Q: The target is phosphoenolpyruvate--glycerone phosphotransferase from Bacillales: MAGNQVAILLISHVETLAEGARELLQQANPEVGVYACGGLDGGEIGTSVDRIEAIVKEIDPEDAILIFYDIGSAKMNAEMVQEMYEGRNIAICNAPLIEGGYVATVTAGLGTSSLAKVKREAEEGYSKEG

The starting nanobody, numbered sequentially along its chain, is: EVQLVESGGGLVKPGGSLRLSCAASGFTVSSVNMAWFRQAPGKEREFVSAIFEGGKIAYADSVKGRFTISRDNAKNSLYLQMNSLRAEDTAVYYCAAVVRPSSGYQLDYWGQGTLVTVSS

This is the structural model for those sequences.
């Protein structure tokens, strides 16, 4: 189904970790868009606002985006991208990348699920300790 | 060593102005993305404004037209000019940067915060 779906964007400082997580979560529902972003040029560890922005541009503009991250600098970069795209329906989920991402992927695959519902389901089951 | 030190907070009446400063060391302010965040008592931290290494600037909707972010490369400092202050702007304001030091991986760095209180 095109448009009005929730895409799952997984951000990690390590490119292969993000892609591995994407492969794992994609098994939950092949019809949900699951995307990976991670690493810097030359295979270095880190996250890049430019790379995150590039993925956001590739995702169907009618879809909402729920972002998961590994550690604090990835969250900060995601927040910066979110603010750059205020007209876009983007949220950042504080649930753990794998466990929360799995719940979000399943929930996003249930028709008519809103971004708010997908985020709430992921966080309600797997809140980060804090 | 990466360090961020905020200053310029204080008590101000609604409609007033304050200028926050953030002195940076251990990196060049023009070479990274930097931001201001704020946290009101009992609330989650929220984004206020960012300036990107390429010069792009972003503002949260709640502060657009009232706040201005800038940097001074000669003083290696980040600033937030806050005008038309409202009670809901009361918060601890944090300077933040995403930096990759020469030995280590990219991390977020935060200052200690500076308190802004808007009260009649």
């Amino acid at each position: 189904m095109a448009g009005n779906q929730v895409a799952i964007l997984l951000i990690s400082h390590v490119e292969t970790l993000a892609e591995g997580a994407r492969e794992l979560l994609q098994q939950a529902n092949p019809e949900v868009g699951v995307y990976a972003c991670g690493g810097l040029d030359g295979g270095e560890i880190g996250t890049s606002v430019d790379r995150i922005e590039a993925i956001v541009k590739e995702i169907d503009p009618e879809d909402a985006i729920l972002i998961f991250y590994d550690i604090g600098s990835a969250k900060m970069n995601a927040e910066m991208v979110q603010e750059m795209y205020e007209g876009r329906n983007i949220a950042i989920c504080n649930a753990p990348l794998i466990e929360g991402g799995y719940v979000a992927t399943v929930t996003a695959g249930l028709g008519t699920s809103s971004l708010a519902k997908v985020k709430r389901e992921a966080e309600e089951g797997y809140s980060k300790e804090g | 060593e990466v360090q961020l030190v905020e200053s310029g907070g204080g008590l101000v009446k609604p409609g007033g102005s304050l200028r926050l400063s953030c002195a940076a060391s251990g990196f060049t302010v023009s070479s990274v993305n930097m931001a201001w965040f704020r946290q009101a008592p009992g609330k989650e931290r929220e984004f206020v404004s960012a300036i990107f290494e390429g010069g792009k600037i972003a503002y949260a909707d709640s502060v657009k037209g009232r706040f201005t972010i800038s940097r001074d490369n000669a003083k290696n400092s980040l600033y937030l000019q806050m005008n038309s202050l409202r009670a809901e702007d009361t918060a601890v304001y944090y300077c933040a940067a995403v930096v990759r030091p020469s030995s280590g991986y990219q991390l977020d760095y935060w200052g200690q915060g500076t308190l802004v209180t808007v009260s009649s």

A: All structures and binding effects discussed here are inferred by computation, not observed.

Q: In the first trial, would the nanobody's Asp108Ser variant be a stronger or a weaker candidate for binding the target?

A: Weaker, the prediction suggests. Asp108, in CDR3, rests against the target's Gly72, Ser73 and Met76 and hydrogen-bonds to the Ser73 backbone. Serine is shorter and uncharged, so it may fit less well, but the variant cannot be placed reliably on the target. The starting design remains the parent, the best so far and the basis for the next mutation.

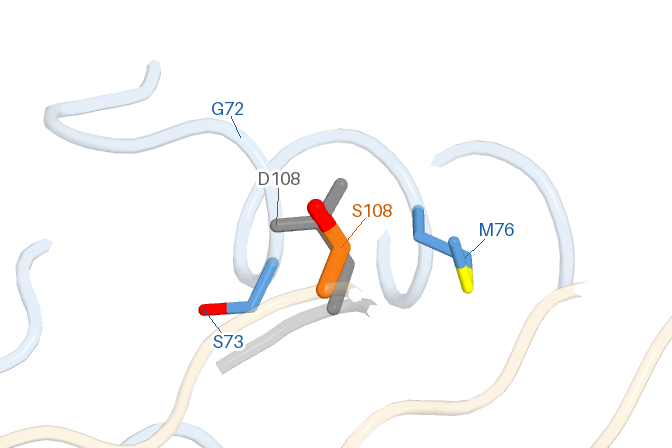
Asp108Ser beside target Gly72, Ser73 and Met76, with the old side chain gray, the new one orange and target residues blue. Here and below, any dashes link polar atoms that lie close in one sampled model; the description keeps to bonds found in a majority of the models.

Q: If Phe52Ile were made, would binding suffer?

A: No, predicted binding improves. In this CDR2 position, both side chains lie against a hydrophobic patch formed by the target's Val49, Met80 and Met84. The binder's Asn33 also gains a hydrogen bond to target Asn77, so the smaller isoleucine may let its neighbours settle more comfortably. This variant becomes the parent.

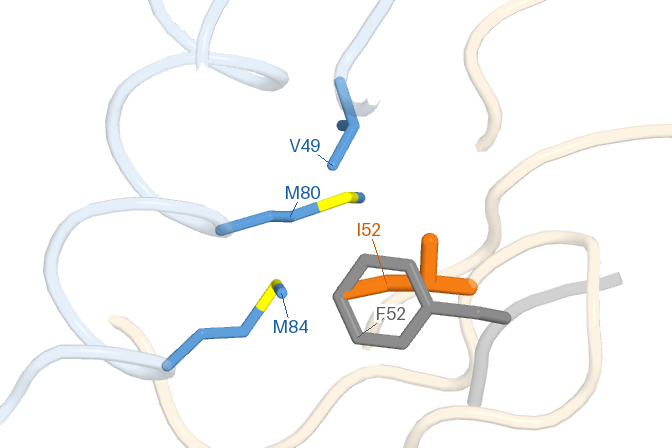
Phe52Ile with target Val49, Met80 and Met84.

Q: Would the Ala58Tyr variant bind less well than that parent?

A: Yes, it is predicted to bind far less well. Ala58, in CDR2, sits against target Glu83. A bulky aromatic ring may not fit where a methyl group does, although no dependable model of the complex emerges to confirm a clash. Alanine stays.

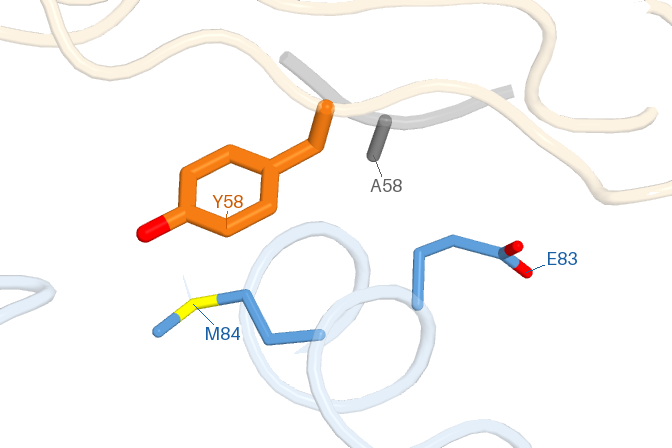
Ala58Tyr with target Glu83 and Met84.

Q: How does Lys56Arg look for binding?

A: Promising: computed binding improves. Lys56, in CDR2, forms a salt bridge with the target's Glu53 and leans on its Met84. Arginine keeps both and adds a salt bridge to target Asp50, probably because its broad guanidinium group can span the neighbouring acids. Arg56 joins Ile52 in the parent.

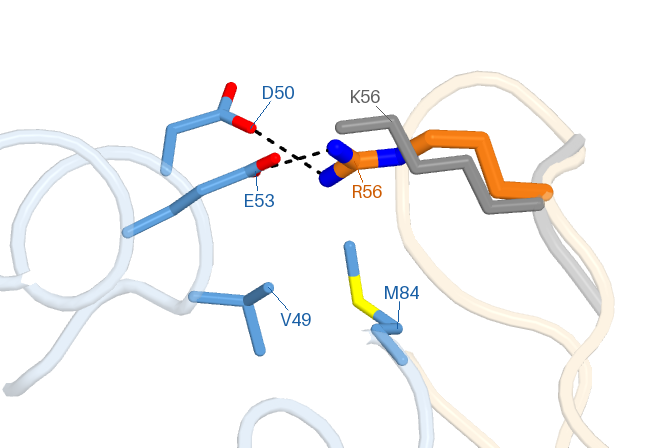
Lys56Arg with target Val49, Asp50, Glu53 and Met84.

Q: With Glu53Tyr in the binder, is binding tightened or loosened?

A: Loosened, going by the model. This CDR2 glutamate hydrogen-bonds to target Ser48 and to the backbone of Val49 and Asp50, nestling against those residues. Tyrosine only grazes Asp50. The lost hydrogen bonds appear to outweigh any relief from removing a negative charge near that aspartate, and the parent keeps glutamate.

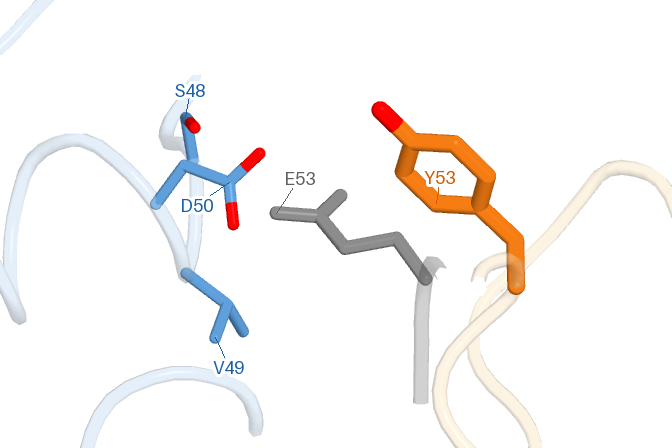
Glu53Tyr with target Ser48, Val49 and Asp50.

Q: Would Asn33Gln make a stronger or a weaker candidate?

A: A weaker one, as modelled. Either amide at this CDR1 position hydrogen-bonds to target Asn77 and touches Met80. The differences lie in CDR3: Val98 shifts from target Asn77 to Ser73, Ala96 leaves target Met76, and Gln106 loses its hydrogen bond to target His13, though Tyr105 gains contact with target Ile71. The longer side chain may nudge that loop out of place. Asn33 is retained.

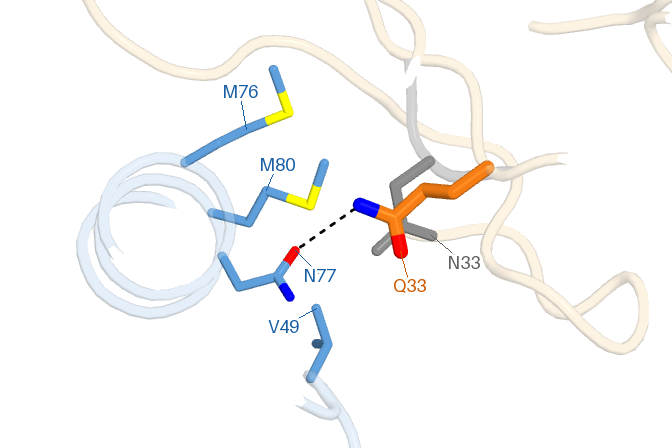
Asn33Gln with target Val49, Met76, Asn77 and Met80.

Q: If Leu107Val were made, would binding suffer?

A: Yes, predicted binding suffers badly. Leu107, in CDR3, only brushes the target's Ile71 and Ser73, and valine brushes Ser73 alone, which hardly explains so large an effect. However, binder Val98 loses contact with target Asn77, and binder Gln106 loses its hydrogen bond to target His13 and its packing against Ser73. Leucine may support the loop's shape better than a beta-branched valine, and it stays.

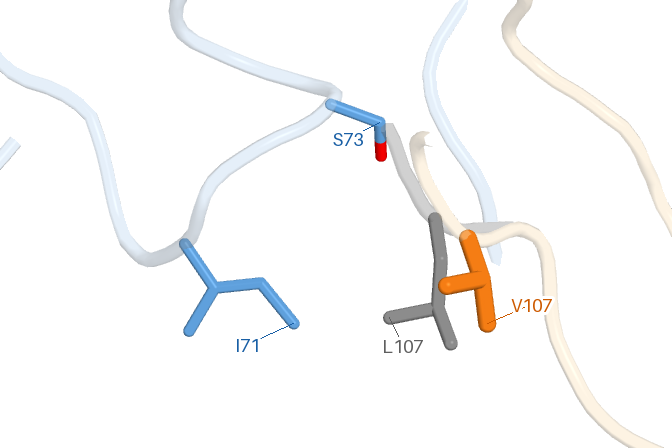
Leu107Val with target Ile71 and Ser73.

Q: Would Arg56His bind less well than the parent?

A: Yes, less well, according to the prediction. The arginine's salt bridges to target Asp50 and Glu53 disappear, and histidine makes only glancing contact with Met84. Being shorter and mostly uncharged at neutral pH, it seems poorly suited to this acidic patch. Arg56 is kept.

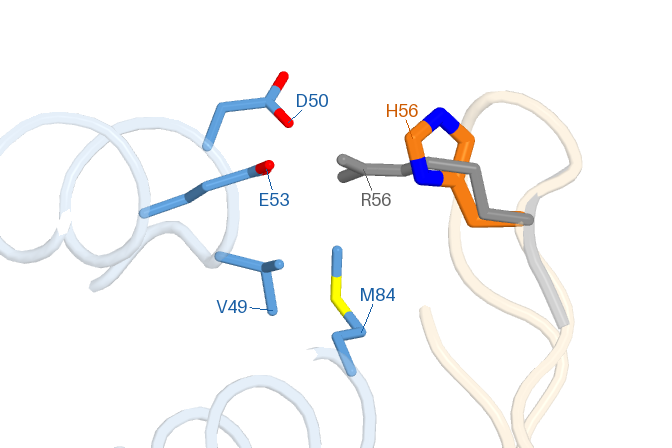
Arg56His with target Val49, Asp50, Glu53 and Met84.

Q: How does Gln106Asp look?

A: Very poor; modelled binding deteriorates sharply. Gln106, in CDR3, fits against the target's His13, Gly46, Thr47 and Ser73. It hydrogen-bonds to His13 and to both the side chain and backbone of Thr47, while its own backbone bonds to Ser73. Aspartate still bonds to His13, Ser73 and the Thr47 backbone, but loses the Thr47 side-chain bond and packs only against Gly46. The site probably needs glutamine's reach and its neutral amide, which can donate as well as accept hydrogen bonds. The parent is unchanged.

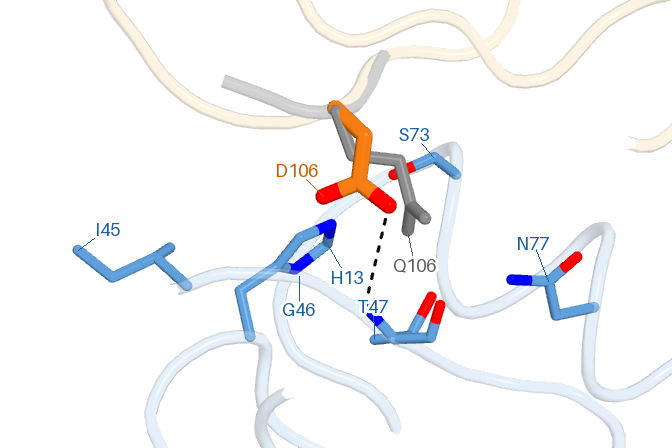
Gln106Asp with target His13, Ile45, Gly46, Thr47, Ser73 and Asn77.

Q: With Val98Thr, is binding tightened or loosened?

A: Greatly loosened, by the look of the prediction. Val98, in CDR3, lies against Met76 and Asn77 on a target helix, and threonine keeps only Met76. The binder's Phe37 also loses contact with target Glu79, and its Gln106 loses the hydrogen bond to target His13. Threonine is close to valine in shape, which suggests that a polar hydroxyl is unwelcome here. Valine stays.

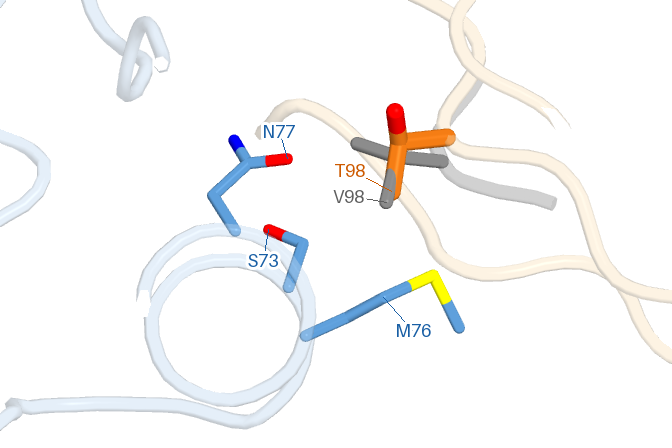
Val98Thr with target Ser73, Met76 and Asn77.

Q: Would the Asp108Ala variant be a stronger or a weaker candidate?

A: It is expected to be weaker. Alanine still touches the target's Ser73 and Met76, but gives up Gly72 and the hydrogen bond to the Ser73 backbone. A carboxylate can accept hydrogen bonds from exposed backbone amides near the start of a helix, and a methyl group cannot, which may account for the loss. The mutation is dropped.

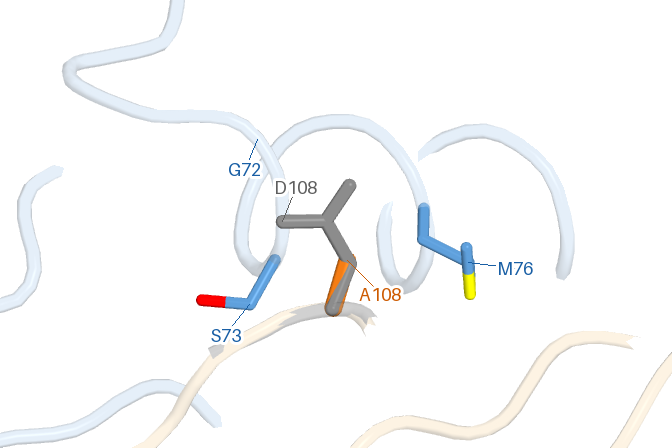
Asp108Ala with target Gly72, Ser73 and Met76.

Q: If Ile52Phe restored the starting residue, would binding suffer?

A: Yes, computed binding falls steeply. Phenylalanine meets the same target residues as isoleucine, Val49, Met80 and Met84, while binder Gln106 now bonds to target His13 through its backbone instead of its side chain. These contacts do not explain the size of the drop, but isoleucine is favored with either lysine or arginine at binder position 56, and it remains.

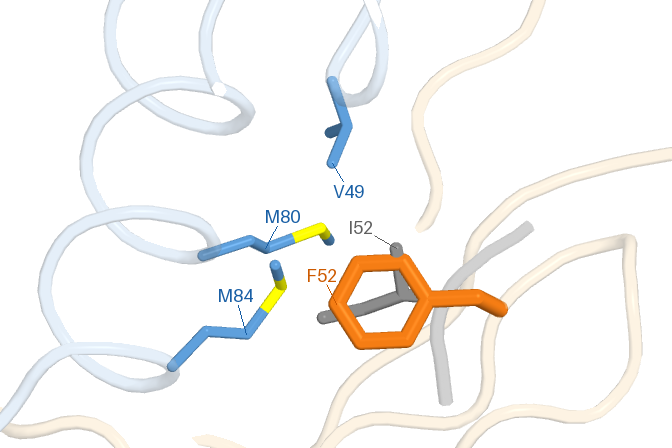
Ile52Phe with target Val49, Met80 and Met84.

Q: Would Gly54Asp bind less well than the parent?

A: No, it is predicted to bind better. Gly54, in CDR2, has no consistent contact with the target. Aspartate puts a negative charge near target Asp50, and binder Ile52 loses contact with target Val49, so the contacts do not account for the gain. Replacing a flexible glycine might steady the loop, but that is conjecture. Asp54 is carried forward with Ile52 and Arg56.

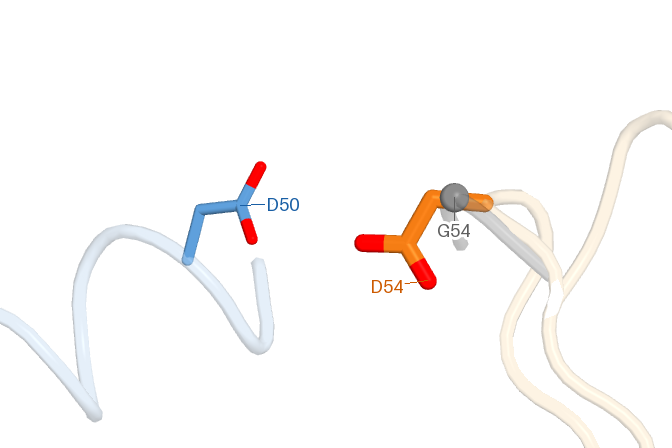
Gly54Asp with target Asp50.

Q: How does Gln106Ser look on this parent?

A: Very poor, with a large decline in predicted binding. No trustworthy bound arrangement is found, so serine's contacts are unknown. It is probably too short to reproduce glutamine's hydrogen bonds and packing around the target's His13, Gly46 and Thr47, in keeping with the aspartate trial. Glutamine is retained.

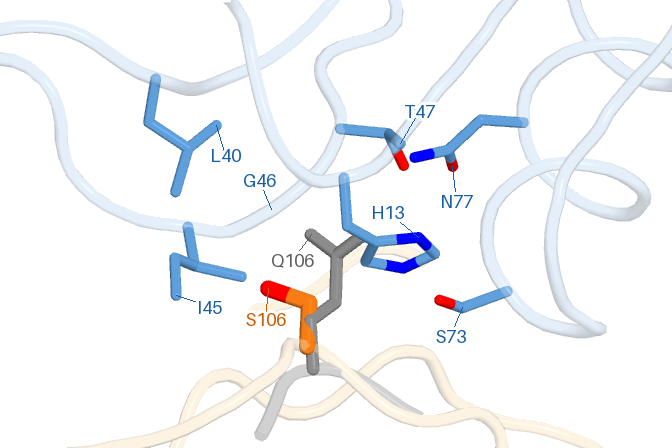
Gln106Ser with target His13, Leu40, Ile45, Gly46, Thr47, Ser73 and Asn77.

Q: Does Asp108Asn tighten or loosen binding?

A: It loosens it a great deal in the model. Asparagine still lies against the target's Gly72, Ser73 and Met76, but hydrogen-bonds to the backbone of Gly72 instead of Ser73. Binder Val98 also parts from target Asn77, and binder Gln106 from target His13. Together with the serine and alanine trials, this suggests that the carboxylate itself matters and similar size is not enough. Asp108 stays.

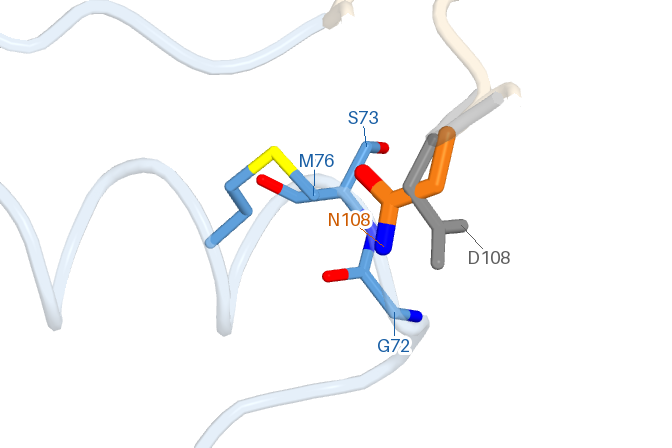
Asp108Asn with target Gly72, Ser73 and Met76.

Q: Would Val98Leu give a stronger or a weaker candidate?

A: A much weaker one, the prediction indicates. Leucine keeps target Met76 but trades Asn77 for Ser73. Meanwhile, binder Gln106 loses its hold on target His13 and its packing against Thr47. Although still hydrophobic, the larger side chain may crowd CDR3 and displace that glutamine. The mutation is set aside.

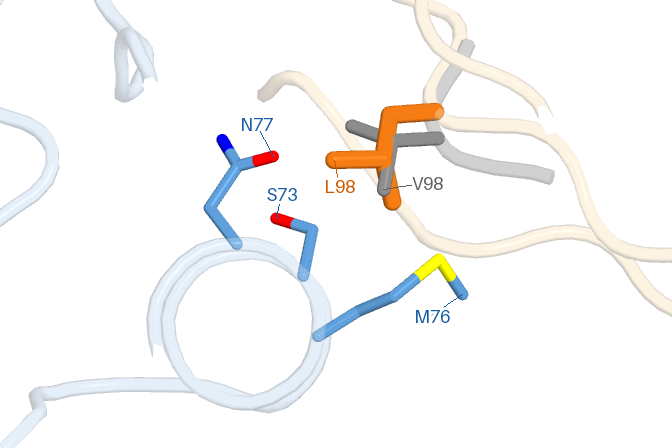
Val98Leu with target Ser73, Met76 and Asn77.

Q: If Val98Ala were made, would binding suffer?

A: Yes, it is expected to suffer severely. The variant's position on the target is too uncertain to read contacts from, but alanine presumably leaves a gap where valine meets the target's Met76 and Asn77. Smaller, larger and more polar replacements all fare much worse, pointing to a snug fit for valine, which the parent keeps.

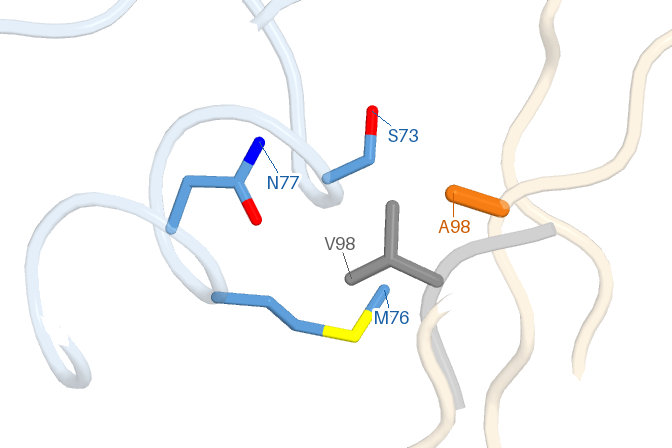
Val98Ala with target Ser73, Met76 and Asn77.

Q: Which design ranks best overall?

A: The Phe52Ile/Gly54Asp/Lys56Arg variant, which is predicted to bind far better than the starting design, with moderate confidence in its modelled interface. Its sequence is: EVQLVESGGGLVKPGGSLRLSCAASGFTVSSVNMAWFRQAPGKEREFVSAIIEDGRIAYADSVKGRFTISRDNAKNSLYLQMNSLRAEDTAVYYCAAVVRPSSGYQLDYWGQGTLVTVSS

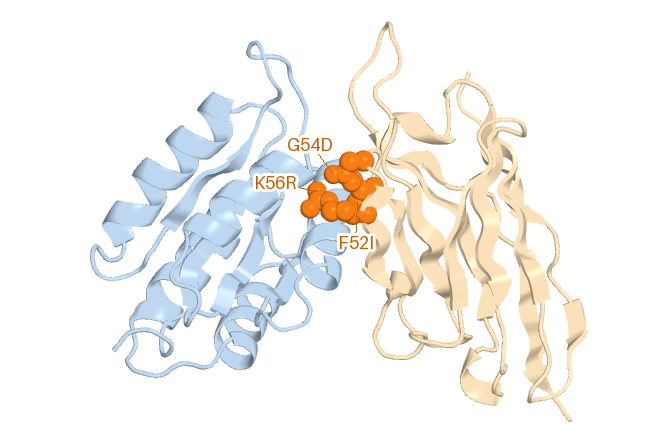
The whole final complex, with the target pale blue, the binder pale orange and the Phe52Ile/Gly54Asp/Lys56Arg side chains as orange spheres.

Q: What does this target want from a binder?

A: In CDR3, the predictions favor a long, neutral amide, Gln106, reaching the target's His13 and Thr47, and a carboxylate, Asp108, at the target's Ser73 backbone. They also favor a compact, branched hydrophobic residue, Val98, against target Met76 and Asn77, and Leu107 despite its slight contact. The binder's Phe37, Ala96 and Trp110 cover target Met76 too, though no trial varies them.

In CDR2, they favor isoleucine over phenylalanine at position 52, beside target Met80, and arginine at 56 to pair with the target's Asp50 and Glu53. The binder's own Glu53 appears valuable for its hydrogen bonds, and its Asp54 is preferred to glycine for reasons that remain unclear. Both sit near target Asp50, so a nearby like charge is not enough to rule a residue out.

The predictions argue against tyrosine at binder positions 53 and 58, lengthening Asn33 in CDR1, shortening Gln106, removing the charge at 56 or 108, and changing the size or polarity of Val98. Even conservative mutations can carry a large predicted cost, often alongside lost contacts elsewhere in the interface.